The target is Cytochrome b5 domain-containing protein 1 from Cellia.

Target sequence: MDSKLPPTKTYFLRDEVVIHNNETSAWVIIHGVVIDITPLFTAGRKKATLKKTLQWLLAFAGQDLSLFFHNNELTPIERTNRNGERVPVFVPCLERNPATQCCWYRDPALVIGRITFHPCPVKIINTLTFHETEMIVCYEDTIGDVREKYLRYNDNAKQYEWRKDLSEGSEVGMLRMDKTLTENGYQVNLRSSVPVIWIFYILPPDTTNEADSLSGKYNPANGRSSSESEALRLTTLQ

Starting minibinder sequence: MRKISEEEYQELLEEAEEEAKEAKKKIKDPLDFFIAMVQIVEKYAAKYDDYDDDQLKFEFLHQLWKKFN

Modelled complex:
């Protein structure tokens, strides 16, 4: 029993697609749908025997092919050739996925996601180090998704509170990690100021011995680390 | 089936490019222009009988596409 359902839709920036432009990794865009056409180039292929139509299709890898398809559909635009036959304007549409024998442009096995509705610049400011990082993310990305993308700049990003403003401890300033920039109240169109995210390092339990050593007596209530209290407060604020 | 020499290929490509430039001046819609390029390529390829193995057709169209995009 195959219980796997399609995952949450994956969104790409156009710049992420354009680099998949060769026979070892080839993606195309058709009306916002991102299609991985790499399998067309690997089945039975030898260096000297790739079909001319596939060579031509490969030359378009990384590009947006929407021009050759009816608006908002994955249906090829056709013309009448010199022999009176109806053929696709974009001839490589005649090729099929060798594994499934489906037309590659509407084979669900080849769909990997969609182009984002809106690329969103963000600035992430580390309040511990004052380092500023600018990134482009997808409109559909949650703040959690942004954090995952940010890991390449700071692989410890999960040890930080992600805030909308500098009001440390304020409920209003906490970002909801499962929501998008817009759902967190940012304006994200291209004409707006770049959204700023402030990240605050979450101190691990520090020297609780200092708190525990008051007057040489151990206070169990005071023995709860400030980290535990802070984590509890953060949980209730979210 | 006739085979095209390298010199003949280059001459046809130059003529096709000039014809495509003229079409570009008249045709504003990108799809209509692409169709015009296909028709230009088919016209020059029609001098040769082998439609199914016609390197000329695909190579010409690819070169024209790169030129205008």
């Amino acid at each position: 029993m195959d219980s796997k359902l399609p995952p949450t839709k994956t969104y790409f920036l156009r710049d992420e697609v354009v680099i998949h432009n060769n026979e070892t990794s080839a993606w195309v865009i058709i009306h916002g749908v991102v299609i991985d056409i790499t399998p067309l180039f690997t089945a039975g292929r030898k260096k000297a025997t790739l079909k001319k139509t596939l060579q031509w299709l490969l030359a378009f890898a990384g590009q947006d092919l929407s021009l050759f398809f009816h608006n908002n559909e994955l249906t090829p635009i056709e013309r009448t050739n010199r022999n009176g036959e109806r053929v696709p304007v974009f001839v490589p549409c005649l090729e099929r996925n060798p594994a499934t024998q489906c037309c590659w442009y509407r084979d669900p096995a080849l769909v990997i996601g969609r182009i984002t509705f809106h690329p969103c610049p963000v600035k992430i400011i580390n309040t511990l180090t004052f380092h500023e990082t600018e990134m482009i993310v997808c409109y559909e990305d949650t703040i959690g998704d942004v954090r995952e993308k940010y890991l390449r700049y700071n692989d410890n990003a999960k040890q930080y509170e992600w805030r909308k403003d500098l009001s440390e401890g304020s409920e209003v300033g906490m970002l909801r990690m499962d929501k998008t920039l817009t759902e967190n109240g940012y304006q994200v169109n291209l004409r707006s100021s770049v959204p700023v995210i402030w990240i605050f390092y979450i101190l691990p339990p520090d020297t609780t011995n200092e708190a525990d050593s008051l007057s040489g007596k151990y206070n169990p209530a005071n023995g709860r680390s400030s980290s535990e209290s802070e984590a509890l407060r953060l949980t209730t604020l979210q | 089936m006739r085979k095209i020499s390298e010199e003949e290929y280059q001459e046809l490509l130059e003529e096709a490019e000039e014809e495509a430039k003229e079409a570009k001046k008249k045709i504003k819609d990108p799809l209509d222009f692409f169709i015009a390029m296909v028709q230009i390529v088919e016209k020059y390829a029609a001098k040769y009988d082998d439609y199914d193995d016609d390197q000329l057709k695909f190579e010409f169209l690819h070169q024209l596409w790169k030129k205008f995009n």

All structures and mutation effects here are inferred from computational predictions, not measured.

Problem 1. In the binder, Ile35 touches target Val89, Glu42 pairs with target Arg79 and touches Arg82, and Leu61 meets target Trp56. Is a design with Ile35 to Gln, Glu42 to Asn and Leu61 to Tyr predicted to bind worse than the start?

Solution. Yes, far worse, so the start remains the parent sequence. No reliable binding arrangement emerges, perhaps because a salt bridge and hydrophobic packing are disturbed together.

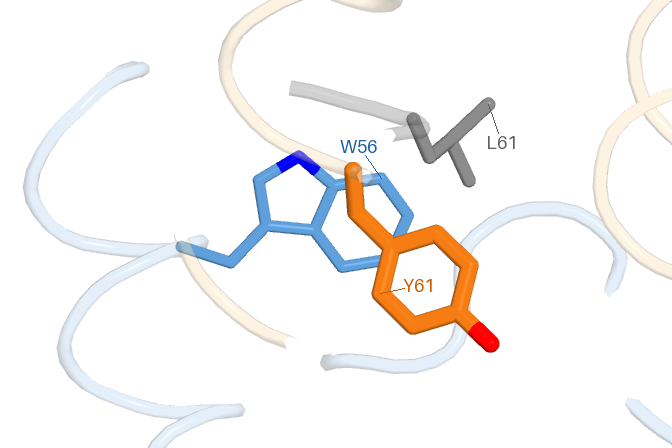
Leu61 to Tyr is overlaid on the parent's pose by target Trp56, with the old side chain gray, the new orange and the target blue. Dashes in these pictures mark polar contacts in a single prediction; only those that persist from model to model count as bonds in the text.

Problem 2. Binder Leu31 touches target Leu67 and Ile77, while binder Leu61 and His62 share target Trp56, the histidine also reaching Ala59. What happens to predicted affinity with Leu31 to Gln, Leu61 to Lys and His62 to Phe?

Solution. It falls sharply, and the binder's placement becomes uncertain. Polar replacements for the leucines probably suit their hydrophobic partners poorly.

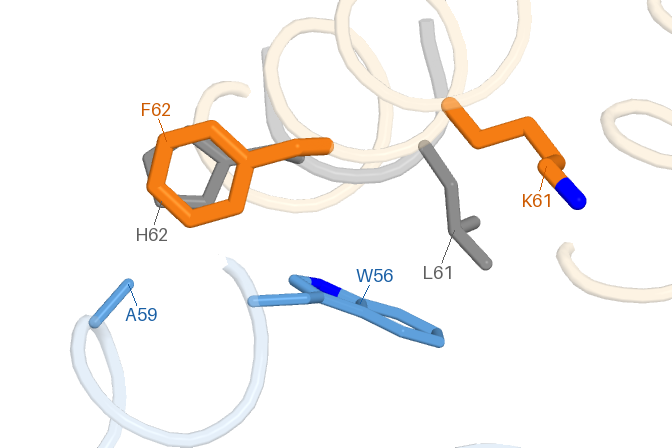
His62 to Phe and Leu61 to Lys are overlaid near target Trp56 and Ala59.

Problem 3. Binder Pro30 touches target Leu67, and binder Phe58 meets target Lys52, Thr53, Trp56 and Val91. Binder Phe60 has no steady partner. How would you describe the predicted impact of Pro30 to Lys, Phe58 to Tyr and Phe60 to Leu on binding?

Solution. Positive, most likely, and all three enter the parent sequence. Lys30 keeps target Leu67, Tyr58 keeps all but Val91, and Leu60 stays unengaged. Binder Lys57 now approaches the like-charged target Arg79. These contacts do not explain the gain.

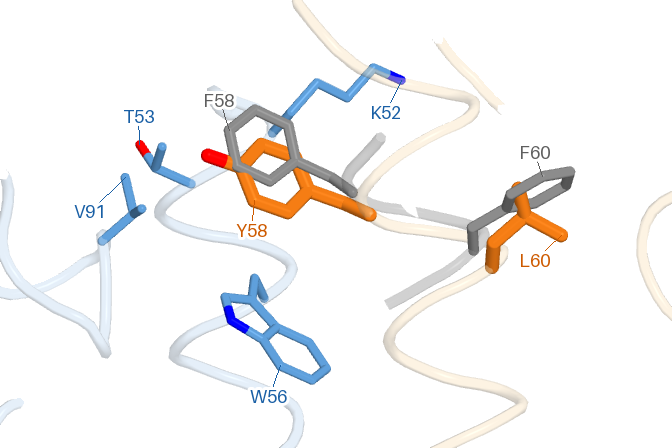
Binder Phe58 to Tyr and Phe60 to Leu appear with target Lys52, Thr53, Trp56 and Val91.

Problem 4. Binder Leu31 rests against target Leu67 and Ile77, and binder Ile35 against target Val89. Is a design with Leu31 to Glu and Ile35 to Met predicted to bind worse than the parent sequence?

Solution. Yes, much worse, with no dependable pose. Burying a charge against hydrophobic residues is a plausible cause, though methionine may contribute.

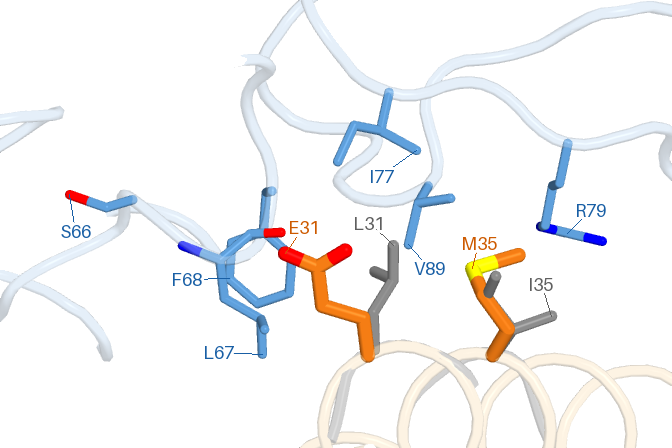
Leu31 to Glu and Ile35 to Met are overlaid near target Leu67, Ile77 and Val89.

Problem 5. Binder Phe34 nestles among target Trp56, Phe68 and Val89, while binder Glu42 engages target Arg79 and Arg82. What happens to predicted affinity with Phe34 to Ile and Glu42 to Tyr?

Solution. It drops steeply, leaving the new contacts uncertain. Losing either the aromatic ring at 34 or the charge at 42 could be responsible.

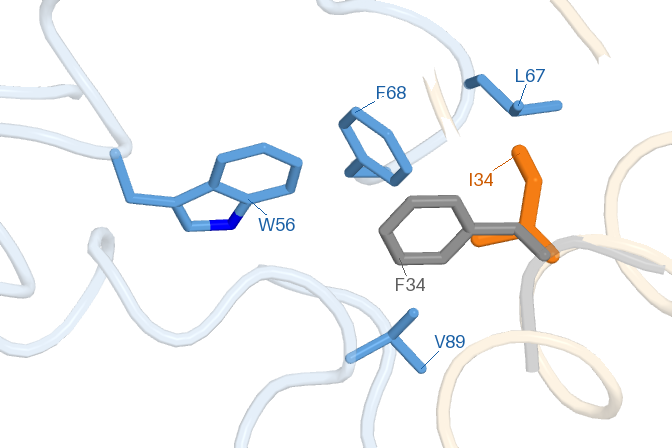
Phe34 to Ile is overlaid among target Trp56, Leu67, Phe68 and Val89.

Problem 6. Binder Ala20 and Gln39 lack steady target contacts, and binder His62 touches target Trp56 and Ala59. What is the expected impact on binding of Ala20 to Val, Gln39 to Asp and His62 to Tyr?

Solution. Most likely positive, and all three are carried forward. Asp39 forms a salt bridge with target Arg79, Tyr62 retains only target Ala59, and Val20 remains unengaged. Binder Val38 gains target Arg79 and binder Glu59 pairs with target Lys52, while binder Trp65 loses target Phe68. A second acid beside the arginine may help, though no design isolates it.

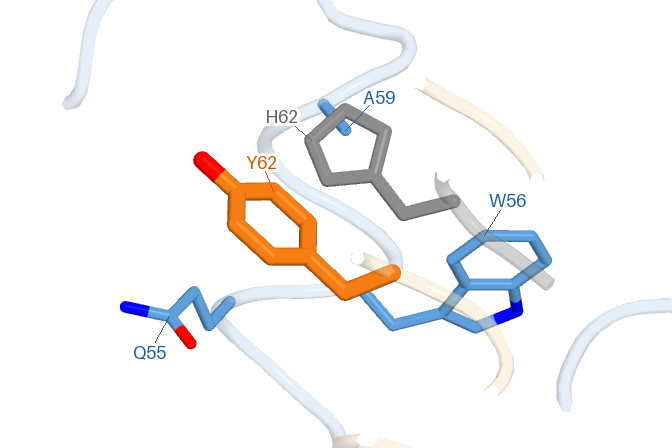
His62 to Tyr appears beside target Gln55, Trp56 and Ala59.

Problem 7. Binder Glu42 and Glu59 pair with target Arg79 and Lys52 respectively, and binder Leu61 touches target Trp56. Is a design with Glu42 to Gln, Glu59 to Gln and Leu61 to Ile predicted to bind worse than the parent sequence?

Solution. Yes, far worse, without a trustworthy pose. Glutamine preserves size but removes charge, which may matter at 42, and isoleucine's branching may also fit poorly.

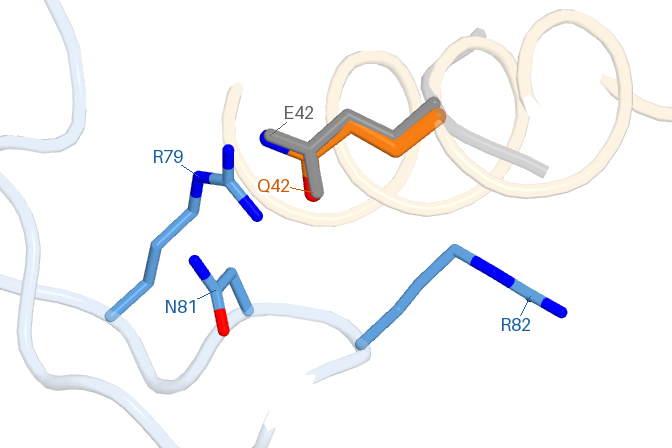
Glu42 to Gln is overlaid by target Arg79, Asn81 and Arg82.

Problem 8. Binder Glu42 contacts target Arg79 and Arg82, and binder Gln55 leans on target Lys52. What happens to predicted affinity when Glu42 to Lys and Gln55 to His enter the binder?

Solution. It falls greatly, and the binder cannot be placed reliably. Lysine probably turns attraction to the arginines into repulsion.

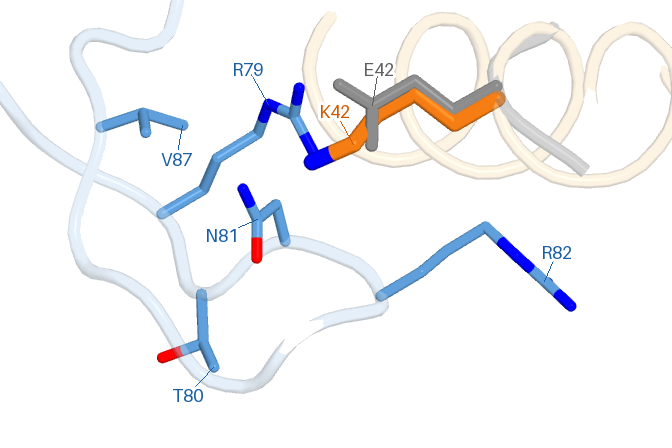
Glu42 to Lys is overlaid near target Arg79, Thr80, Asn81 and Arg82.

Problem 9. Binder Leu31 contacts target Leu67 and Ile77, binder Ala46 grazes target Arg82, and binder Glu59 pairs with target Lys52. How would you describe the predicted impact of Leu31 to Asp, Ala46 to Gly and Glu59 to Arg?

Solution. Strongly negative, most likely, with no settled pose. Aspartate may clash with the hydrophobic patch, glycine may loosen the helix, and arginine may repel the lysine.

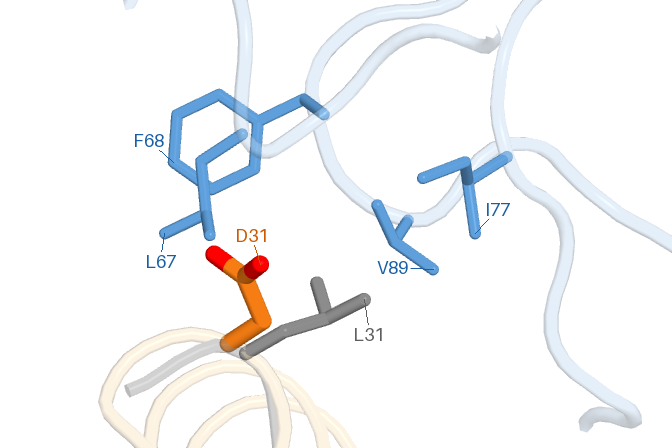
Leu31 to Asp is overlaid among target Leu67, Phe68, Ile77 and Val89.

Problem 10. Binder Phe34 meets target Trp56, Phe68 and Phe90, and binder Tyr58 lies along target Lys52, Thr53 and Trp56. Is a design with Phe34 to Gln and Tyr58 to Asn expected to bind worse than the parent sequence?

Solution. Yes, by a wide margin, and its placement is unclear. Smaller polar side chains probably cannot replace two rings around the target's tryptophan.

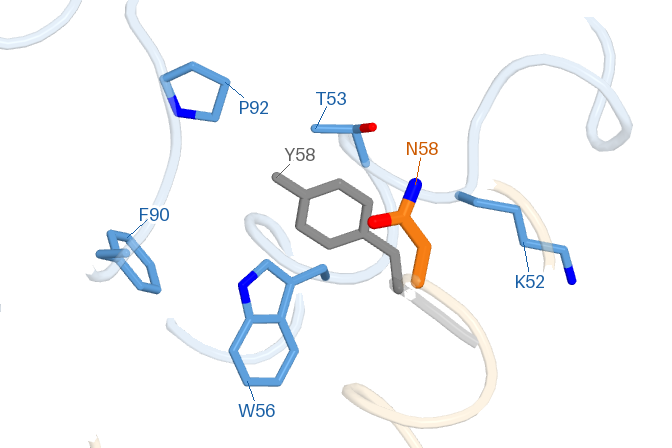
Tyr58 to Asn is overlaid beside target Lys52, Thr53 and Trp56.

Problem 11. Binder Phe34 occupies that same aromatic cluster, binder Asp39 pairs with target Arg79, and binder Leu61 touches target Trp56. What happens to predicted affinity with Phe34 to Val, Asp39 to Pro and Leu61 to Ala?

Solution. It plunges, and no convincing complex emerges. Valine and alanine likely leave gaps, while proline removes an acid and may distort the second helix.

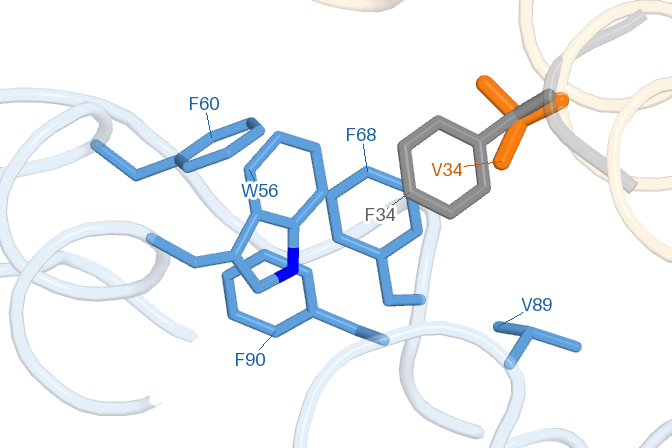
Phe34 to Val is overlaid among target Trp56, Phe68 and Phe90.

Problem 12. Binder Glu59 forms a salt bridge with target Lys52, and binder Tyr62 touches target Ala59. What is the expected impact on binding of Glu59 to Ser and Tyr62 to Ile?

Solution. Positive, most likely, and both join the parent sequence. Ser59 still touches target Lys52, so that salt bridge appears dispensable. Ile62 now meets target Gln55 and Trp56, and added hydrophobic contact with the tryptophan may explain the gain.

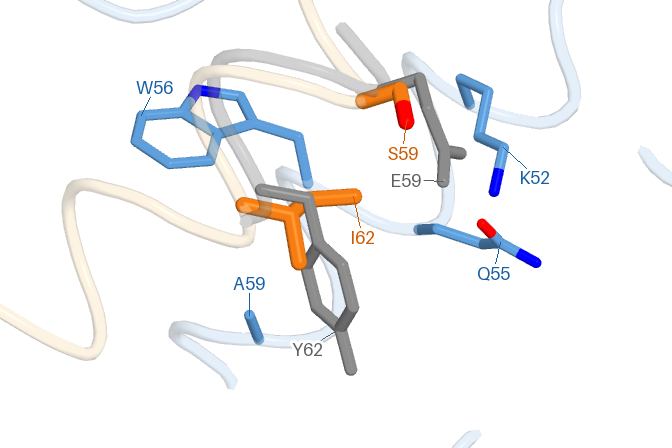
Tyr62 to Ile and Glu59 to Ser appear with target Lys52, Gln55, Trp56 and Ala59.

Problem 13. Binder Asp53, in a loop, brushes target Thr49. Binder Ile62 touches target Gln55 and Trp56, and binder Trp65 spans target Trp56 and Phe60. Is a design with Asp53 to Leu, Ile62 to Ser and Trp65 to Phe predicted to bind worse than the parent sequence?

Solution. Yes, far worse. Leu53 and Ser62 make no lasting contact, Phe65 keeps only target Phe60, and binder Ala46 and Ser59 lose their partners. Reduced coverage of target Trp56 is a likely cause.

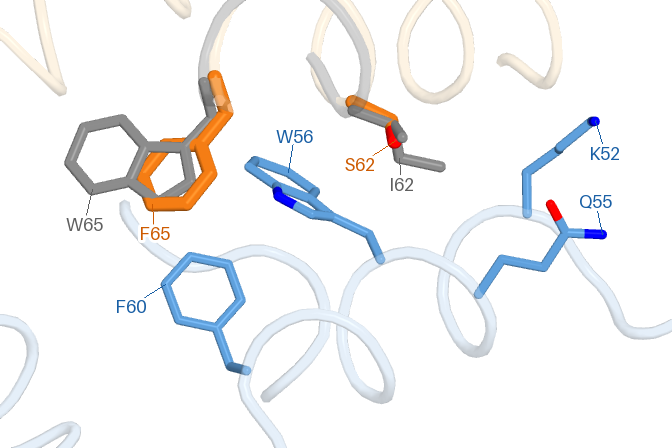
Trp65 to Phe and Ile62 to Ser appear with target Gln55, Trp56 and Phe60.

Problem 14. Binder Leu31 spans target Leu67 and Ile77, and binder Leu61 rests on target Trp56. What happens to predicted affinity with Leu31 to Phe and Leu61 to Met?

Solution. It falls sharply, and the binder shifts. Phe31 keeps only target Ile77, Met61 moves to target Phe68 and Phe90, and binder Phe34 trades target Trp56 and Phe90 for Leu67. Shape seems to matter as well as hydrophobicity.

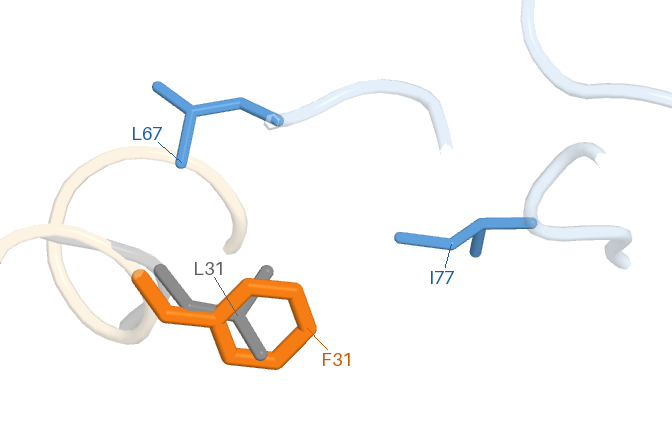
Leu31 to Phe appears by target Leu67 and Ile77, with the parent overlaid on the new pose.

Problem 15. Binder Glu42 pairs with target Arg79, touches Asn81 and Arg82, and hydrogen-bonds to the latter's backbone. Binder Tyr58 contacts target Lys52, Thr53 and Trp56. How would you describe the predicted impact of Glu42 to Trp and Tyr58 to Phe?

Solution. Very negative, most likely. The pose changes, Trp42 finds no steady partner, and Phe58 retains only target Trp56. Because the start accommodates Phe58, losing the glutamate's network is the likelier cause.

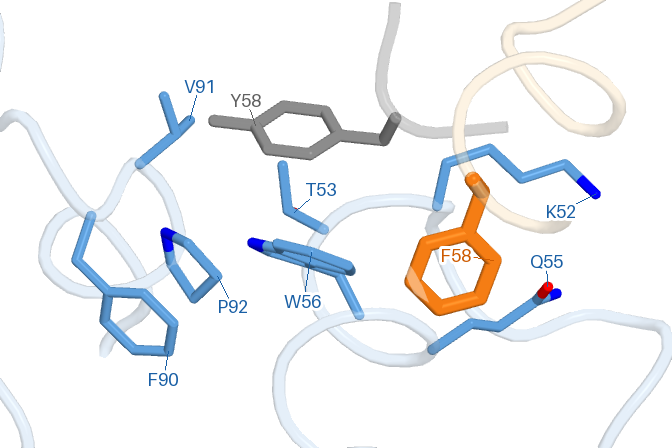
Tyr58 to Phe appears with target Lys52, Thr53 and Trp56.

Problem 16. Binder Leu31 sits against target Leu67 and Ile77, and binder Lys43 just reaches target Arg82. Is a design with Leu31 to Trp and Lys43 to Glu predicted to bind worse than the parent sequence?

Solution. Yes, much worse. Trp31 keeps both partners and Glu43 has none that persists. Binder Ile35 and Ala46 lose their contacts, and binder Gln55 loses a hydrogen bond to the backbone of target Lys52. The bulky ring may nudge the interface apart.

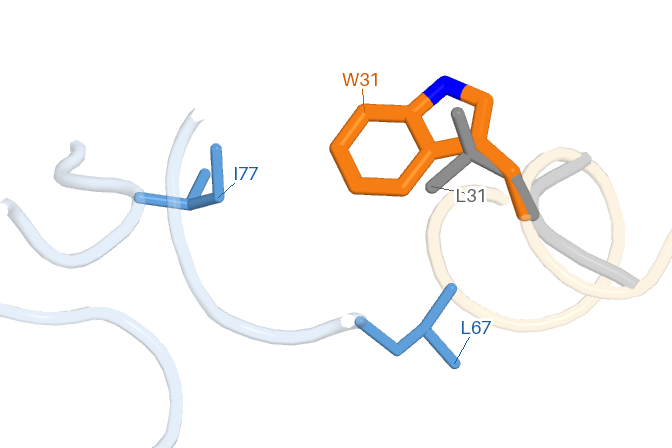
Leu31 to Trp appears by target Leu67 and Ile77, with the parent overlaid on the new pose.

The best design, from Problem 12, also carries the mutations of Problems 3 and 6 and is predicted to bind far better than the start.

Final sequence: MRKISEEEYQELLEEAEEEVKEAKKKIKDKLDFFIAMVDIVEKYAAKYDDYDDDQLKYSLLIQLWKKFN

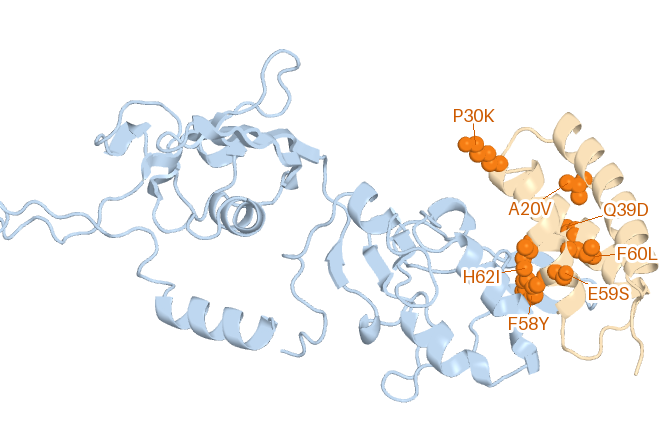
The final complex shows the target in pale blue and the binder in pale orange, with side chains that differ from the start as orange spheres.

The predictions favor a closely fitted hydrophobic face on the binder's second and third helices. It places Leu31 against target Leu67 and Ile77, the ring of Phe34 among the target's aromatics, and Ile35 on target Val89. Binder Tyr58, Leu61, Ile62 and Trp65 surround target Trp56. Alongside, they favor acids at binder positions 39 and 42 facing target Arg79, whereas serine suffices at 59.

Since every design changes several residues, individual preferences remain inferences. The predictions argue against polar or aromatic replacements for binder Leu31, smaller residues at 34, replacing Leu61 or Glu42, and thinning the packing around target Trp56.